The target is a phosphopantetheine-binding protein from Cytobacillus praedii.

Target sequence: MSEEILHLLSNIVELPQVMKADIDLRTYGLDSLKTMRLLVEIENVFNIEFDDDDLNMEEFSTLERIVKKTLKLL

Starting minibinder: SNGRALFLADAFSDVMSEADYKEFIDILPNLAKGSPELESRLKESAKEMWPVKKKILAKGEKGEEAAELEKLQQGFVAAAAELKDVRQ

The predicted pose of the binder on its target:
């Protein structure tokens, strides 16, 4: 799960070599457009649909939060 | 809820590079799946706004284009608000 999401994320933003799950991705260039791209890719890969009430930049700002939201829907 | 519509409107609210614009156009089918009409409306609105955004980007300031961009963006936001209806 987390490795696949990390792979999708690495195609969208340039990540540090030491990647901790709580790093703020917004400081690495994750903006609203890139977040929307990531969201769409995750939904397609895992065949899920994120809850609109959970969609905001802070809730998608770290790998840990993204993985937790994805797991909640599987 | 309108979470995707608000997120999309925020993503398209700023002046953007041509590469970002093309990526934005590329994701609209996935966001508006289930409604080719809404997809078309969002694309058309975005295509109307892009020349104005491109001019602002080239100048480095909004200038006279600000009022036109604001009007066009209001139309885009209104169309994006319908995304909740097609993804239910």
């Amino acid at each position: 799960m987390s490795e696949e999401i990390l792979h999708l994320l690495s195609n969208i933003v340039e990540l540090p070599q030491v990647m901790k799950a709580d790093i703020d991705l917004r400081t690495y260039g994750l903006d609203s457009l890139k977040t929307m791209r990531l969201l769409v890719e995750i939904e397609n890969v895992f065949n899920i649909e994120f809850d609109d009430d959970d969609l905001n930049m802070e809730e998608f700002s770290t790998l840990e939060r993204i993985v937790k939201k994805t797991l909640k829907l599987l | 809820s309108n979470g995707r519509a608000l997120f999309l409107a925020d993503a398209f609210s700023d002046v953007m590079s041509e590469a970002d614009y093309k990526e934005f156009i590329d994701i609209l089918p996935n966001l508006a799946k289930g409604s080719p009409e809404l997809e078309s409306r969002l694309k058309e609105s975005a295509k109307e706004m892009w020349p104005v955004k491109k001019k602002i980007l080239a100048k480095g300031e909004k200038g006279e284009e600000a009022a036109e961009l604001e009007k066009l963006q209001q139309g885009f936001v209104a169309a994006a608000a319908e995304l909740k209806d097609v993804r239910q």

All structures and effects described here were computed rather than measured, so they are plausible predictions that remain untested.

The first round swapped E to D at position 23, in the binder's second helix. Predicted binding was greatly improved, and the swap was kept. Both acids formed a salt bridge with the target's R37, while the backbone of binder G3 and R4 gained hydrogen bonds to target D52. The shorter side chain may have let the binder seat differently, although the contacts do not fully explain so large a gain.

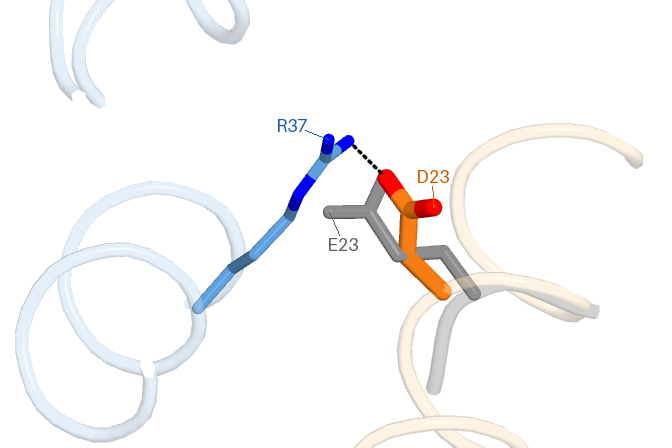
E to D at position 23 beside target R37, with the old side chain gray, the new one orange and target residues blue. Dashes in these pictures mark polar contacts in a single prediction; a bond that most other predictions lack is treated as absent in the text.

The second round changed R to I at position 4, in the first helix. The swap was predicted to be deleterious and was dropped. R4 had formed salt bridges with target E43 and D52 and a hydrogen bond to the F50 backbone. Isoleucine lay against target L39 and L55 and kept a backbone bond to D52, but in this setting the nonpolar contact apparently did not repay the lost charge pairing.

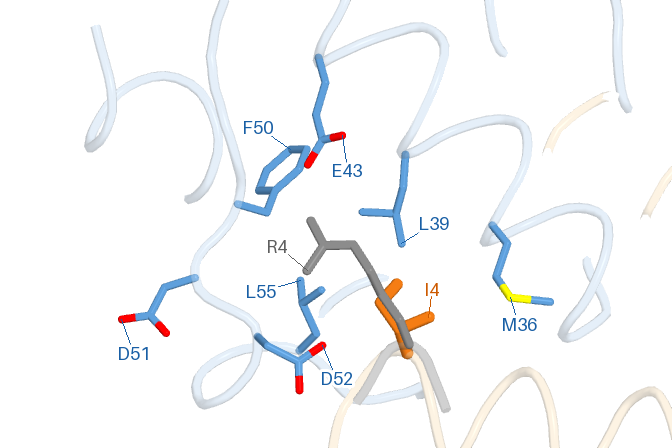
R to I at position 4, with target L39, E43, F50, D52 and L55.

Round three combined D to V at position 20 with D back to E at position 23, both in the second helix. The modelled interface deteriorated sharply, and neither swap was retained. Valine gave up the salt bridge from D20 to target K34 and only grazed L33. E23 paired with both K34 and R37 of the target, to no overall benefit. Undoing the first round's gain could account for much of the loss.

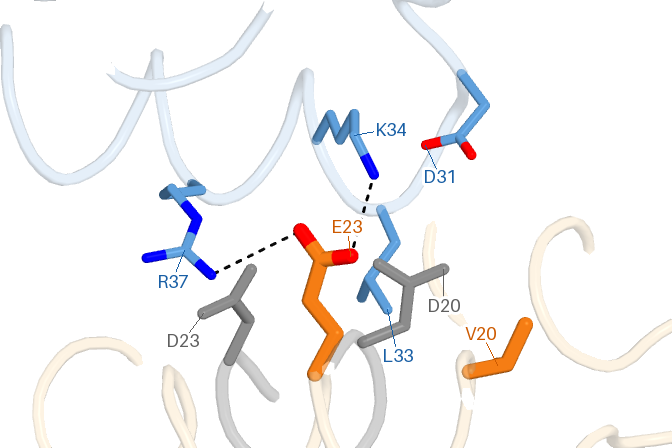
D to V at position 20 and D to E at position 23, near target D31, L33, K34 and R37.

In round four, F to A at position 7, in the first helix, accompanied Q to K at position 88, the C-terminus. The pair was computed to be strongly unfavorable and was discarded. The F7 ring had spread across target S32, T35, M36, L55, N56 and M57, whereas alanine reached only M36 and L55. Position 88 hardly engaged the target in either form, so an underfilled, largely nonpolar patch is the likelier cause.

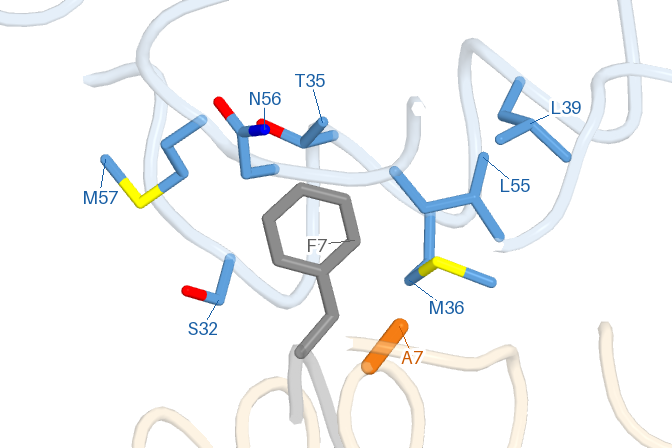
F to A at position 7, among target S32, T35, M36, L55, N56 and M57.

Round five swapped K to Y at position 33, in a binder loop. Predicted binding was greatly reduced, and the lysine stayed. K33 had only brushed target E49, and the tyrosine variant could not be placed on the target with confidence. A positive charge may suit this acidic neighborhood, but there were no reliable new contacts to test that idea.

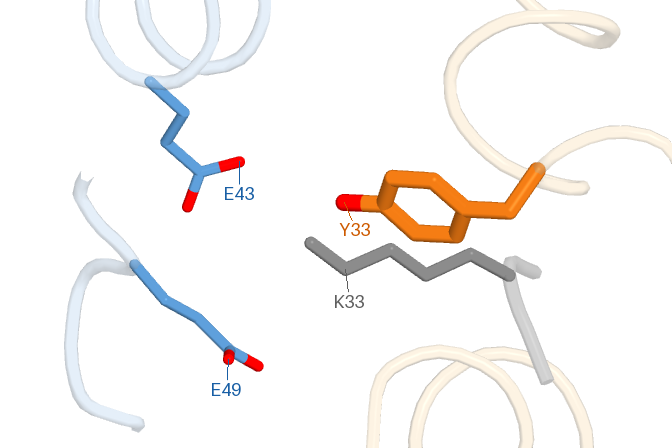
K to Y at position 33, with target E43 and E49.

The sixth round paired F to L at position 24, in the second helix, with R to P at position 87, at the end of the fourth. Together they were predicted to be highly deleterious and were set aside. Leucine rested more fully on target L33 than phenylalanine had. Proline, however, made no lasting contact where R87 had bridged to target E43 and E49. Losing that charge is a plausible cause, though the swaps were not separated.

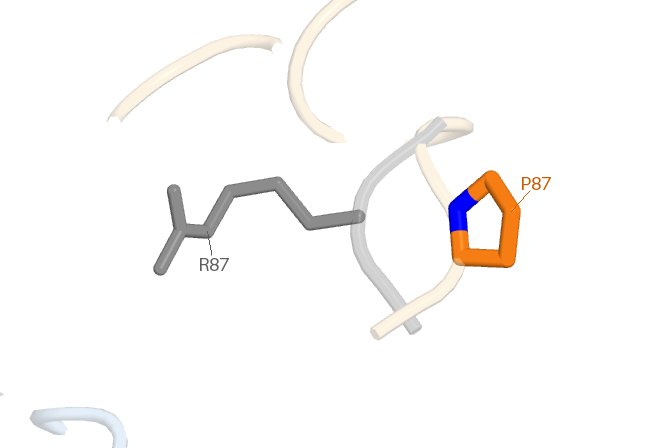
R to P at position 87, with the old binder laid onto the new pose and no target residue near enough to draw.

Round seven changed S to R at position 1, the N-terminus, and R to L at position 87. The modelled interface deteriorated greatly, leaving the best design so far in place. S1 had hydrogen-bonded to target D52 and D53, but arginine merely skimmed D52. Leucine could not replace the salt bridges of R87. Both ends of the binder thus lost polar links to acidic residues, and either loss may have mattered.

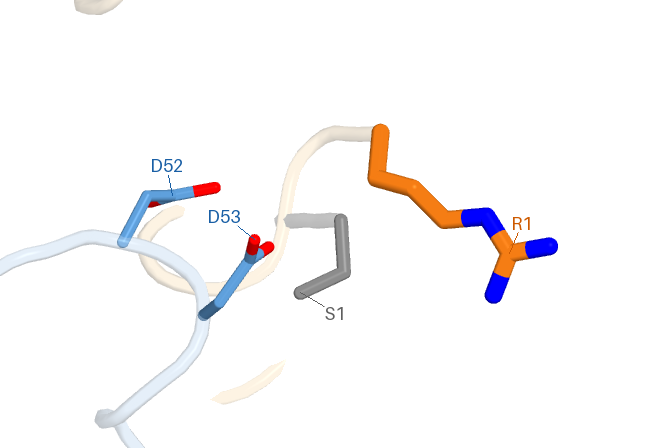
S to R at position 1, beside target D52 and D53.

In round eight, the swap was N to H at position 2, just before the first helix. Predicted binding was essentially unchanged, and it was not adopted. Asparagine had lightly touched target D52, and histidine was similarly loose against D52, D53 and L55. Nearby, backbone hydrogen bonds to D52 and D53 gave way to one with L55, perhaps an even trade.

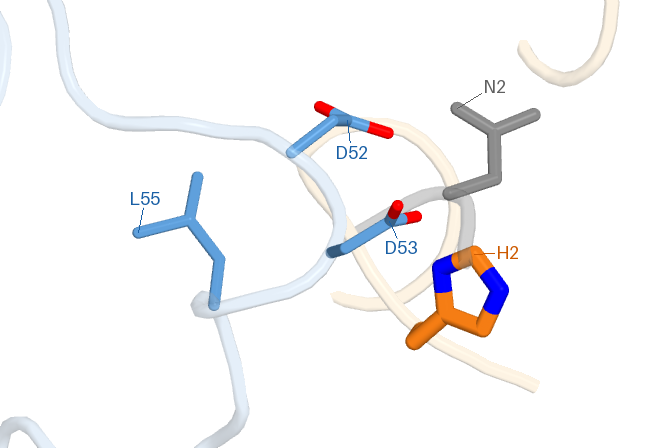
N to H at position 2, near target D52, D53 and L55, with the old binder laid onto the new pose.

Round nine brought F to M at position 7 and M to R at position 16, in the loop after the first helix. The combination was computed to be favorable, and both swaps were carried forward. M7 retained contact with target T35, M36, L55 and N56, while binder A11 settled against S32. R16 had no steady partner, and its predecessor had scarcely reached target L33. A flexible nonpolar chain may fit the patch under position 7 well, but neither swap can be credited alone.

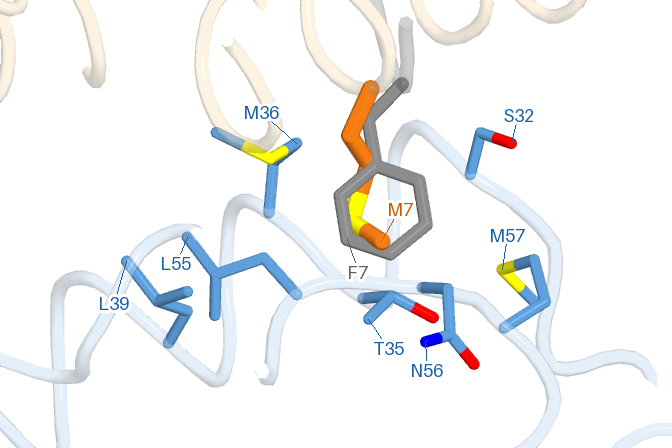
F to M at position 7, with target S32, T35, M36, L55, N56 and M57.

The tenth round made F to S at position 24 and R to Q at position 87. Predicted binding fell steeply, and the pair was rejected. Serine largely withdrew from target L33, which F24 covered in the best design so far. Glutamine still lay against target E49 but, being uncharged, could form no salt bridge with it or E43. Lost nonpolar cover and lost charge could both have contributed.

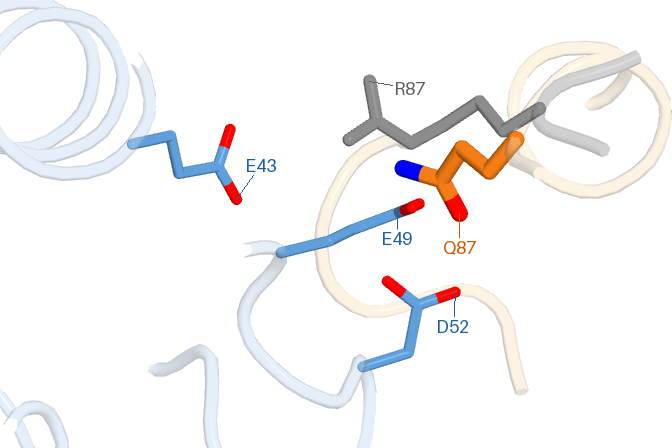
R to Q at position 87, with target E43, E49 and D52.

Round eleven swapped S to Y at position 1. This was predicted to be deleterious, so serine remained. Tyrosine exchanged a hydrogen bond to target D53 for packing against D52 and D53 and a bond to the L55 backbone. Elsewhere, binder L31 lost touch with target V40. A bulky residue at the terminus may have shifted the binder at the expense of nonpolar packing.

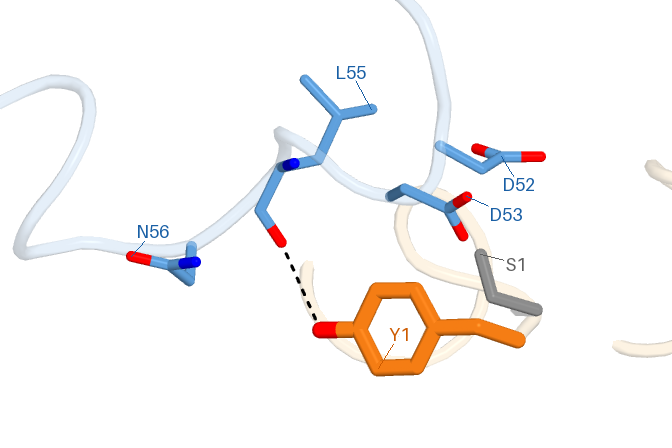
S to Y at position 1, near target D52, D53, L55 and N56.

Round twelve combined R to I at position 4 with G to K at position 34, in the loop after the second helix. The modelled interface improved, and both swaps were kept. I4 again gave up the arginine's salt bridges, staying on target L55 and bonding to D52 through its backbone. Binder K34 formed a salt bridge with target E49, where glycine had made no steady contact, while R87 released E49. Binder M7 and L8 also gained packing on target M57 and M36, respectively. Since I4 had been unfavorable earlier, its effect probably depended on the new lysine, the swaps from round nine, or both.

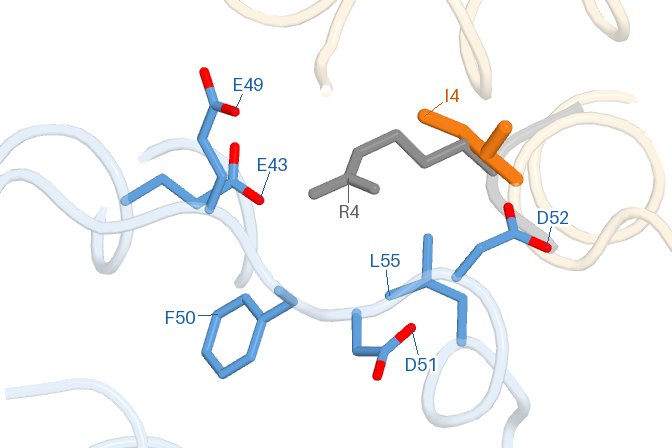
R to I at position 4, with target E43, F50, D52 and L55.

In round thirteen, D became T at position 20. The swap was computed to be neutral and was not taken up. Both side chains rested on target L33, and the aspartate had no salt bridge to lose at this stage, which suggests its charge was dispensable.

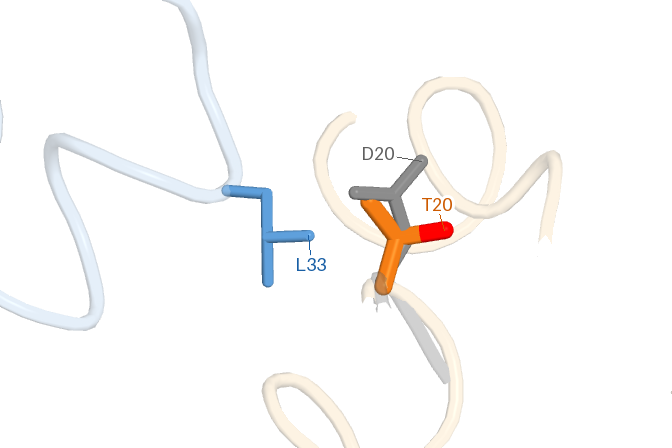
D to T at position 20, beside target L33.

Round fourteen changed D to Y at position 14, in the first helix, and K to R at position 33. Predicted binding stayed about the same, and neither was retained. Tyrosine removed a like-charge approach to target D31 but sacrificed hydrogen bonds to the backbone of S32 and L33. Arginine turned a glancing contact with target E49 into a salt bridge. These gains and losses may have cancelled.

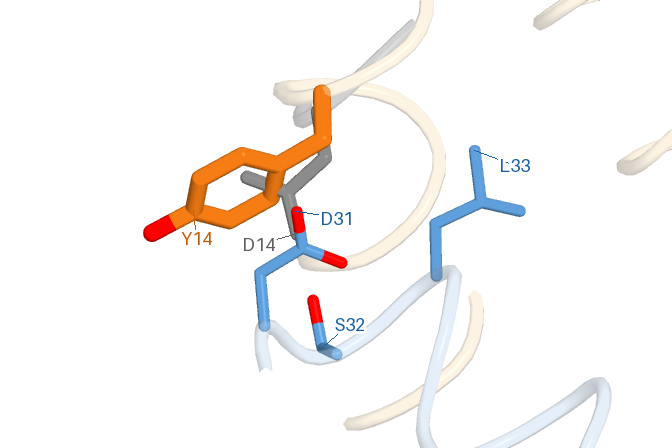
D to Y at position 14, with target D31, S32 and L33.

The fifteenth round joined M to L at position 7 with N to Q at position 30, in the second helix. The pair was predicted to be neutral and was left behind. Leucine held target M36, L55 and M57, trading T35 and N56 for S32, so another sizeable nonpolar residue seemed acceptable. Glutamine kept the asparagine's contact with target V40, reached N44 and hydrogen-bonded to E43, without net benefit.

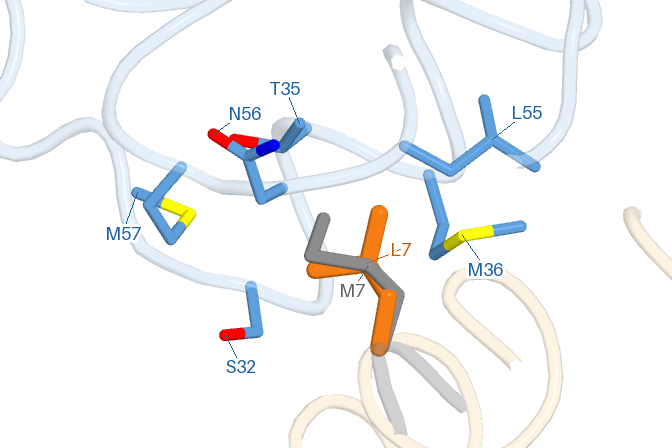
M to L at position 7, among target S32, T35, M36, L55, N56 and M57.

Round sixteen introduced A to R at position 11, in the first helix, and L to F at position 31, in the second. The result was computed to be very unfavorable, and both were dropped. A11 had sat against target S32 and L33, whereas arginine lay on S32 and M36. F31 kept target V40 but lost the leucine's contact with M36. Binder G3 and I4 also lost their backbone bonds to target D52, suggesting that extra bulk at one or both sites displaced the helices.

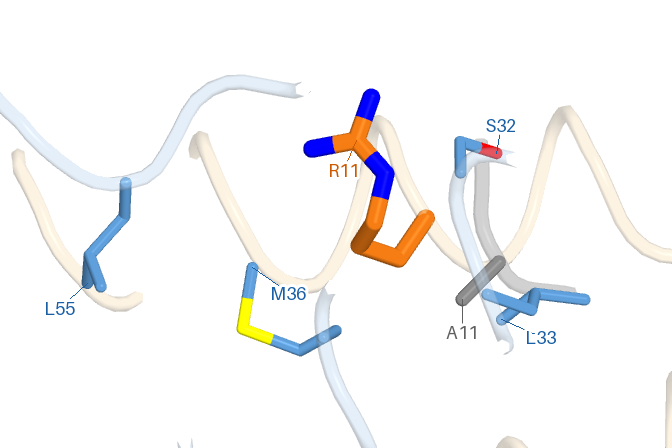
A to R at position 11, with target S32, L33, M36 and L55.

Round seventeen swapped N to S at position 30 and K to M at position 34. The modelled interface neither improved nor deteriorated appreciably, and the swaps were not kept. Serine stayed on target V40 and added a hydrogen bond to N44, while methionine abandoned the salt bridge to E49. Either the new bond compensated, or that bridge mattered little.

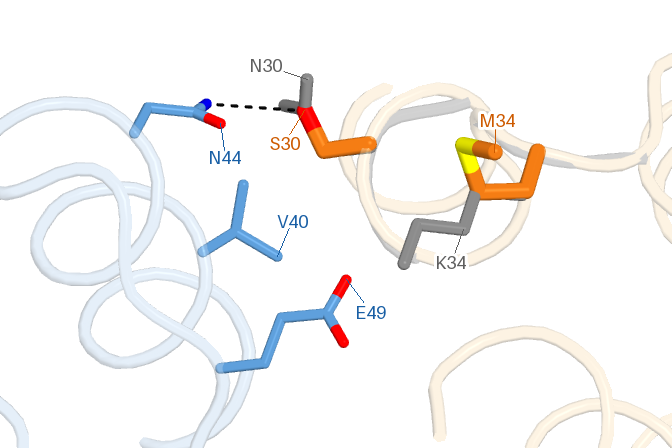
N to S at position 30 and K to M at position 34, with target V40, N44 and E49.

The best design overall came from round twelve. It carried I4, M7, R16, D23 and K34, with a confidently modelled interface and predicted binding far better than at the start.

Final sequence: SNGIALMLADAFSDVRSEADYKDFIDILPNLAKKSPELESRLKESAKEMWPVKKKILAKGEKGEEAAELEKLQQGFVAAAAELKDVRQ

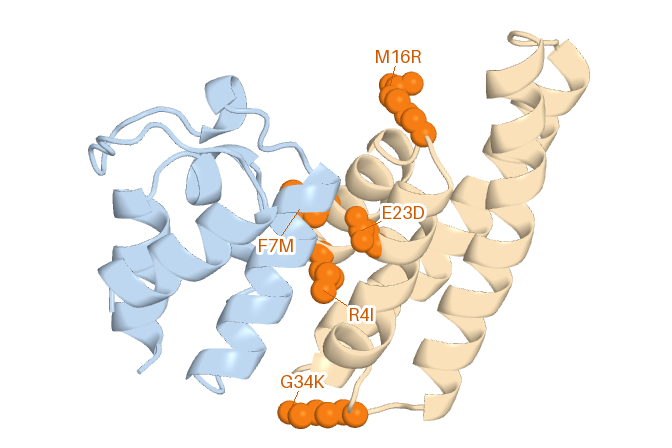
The final complex, with the target pale blue, the binder pale orange and side chains that differ from the start as orange spheres.

The predictions favor a binder that covers the target's nonpolar L33, M36, V40 and L55 and pairs with the charges around them. Binder position 7 suits a sizeable nonpolar residue such as methionine or leucine, supported by L8, F24, I27 and L31, with a small alanine at position 11. At the edges, they favor the short acid D23 opposite target R37, R87 opposite E43, and a positive residue at position 33 near E49. Isoleucine at position 4 was favorable only alongside other swaps, including K34, while positions 2, 20 and 30 tolerated the modest changes tried.

The predictions argue against tyrosine at position 33 and bulk at position 1. They also disfavor shrinking position 7, replacing F24, enlarging positions 11 and 31, and removing the charge at 87, although those warnings rest on paired swaps. Additional contacts alone did not reliably improve predicted binding.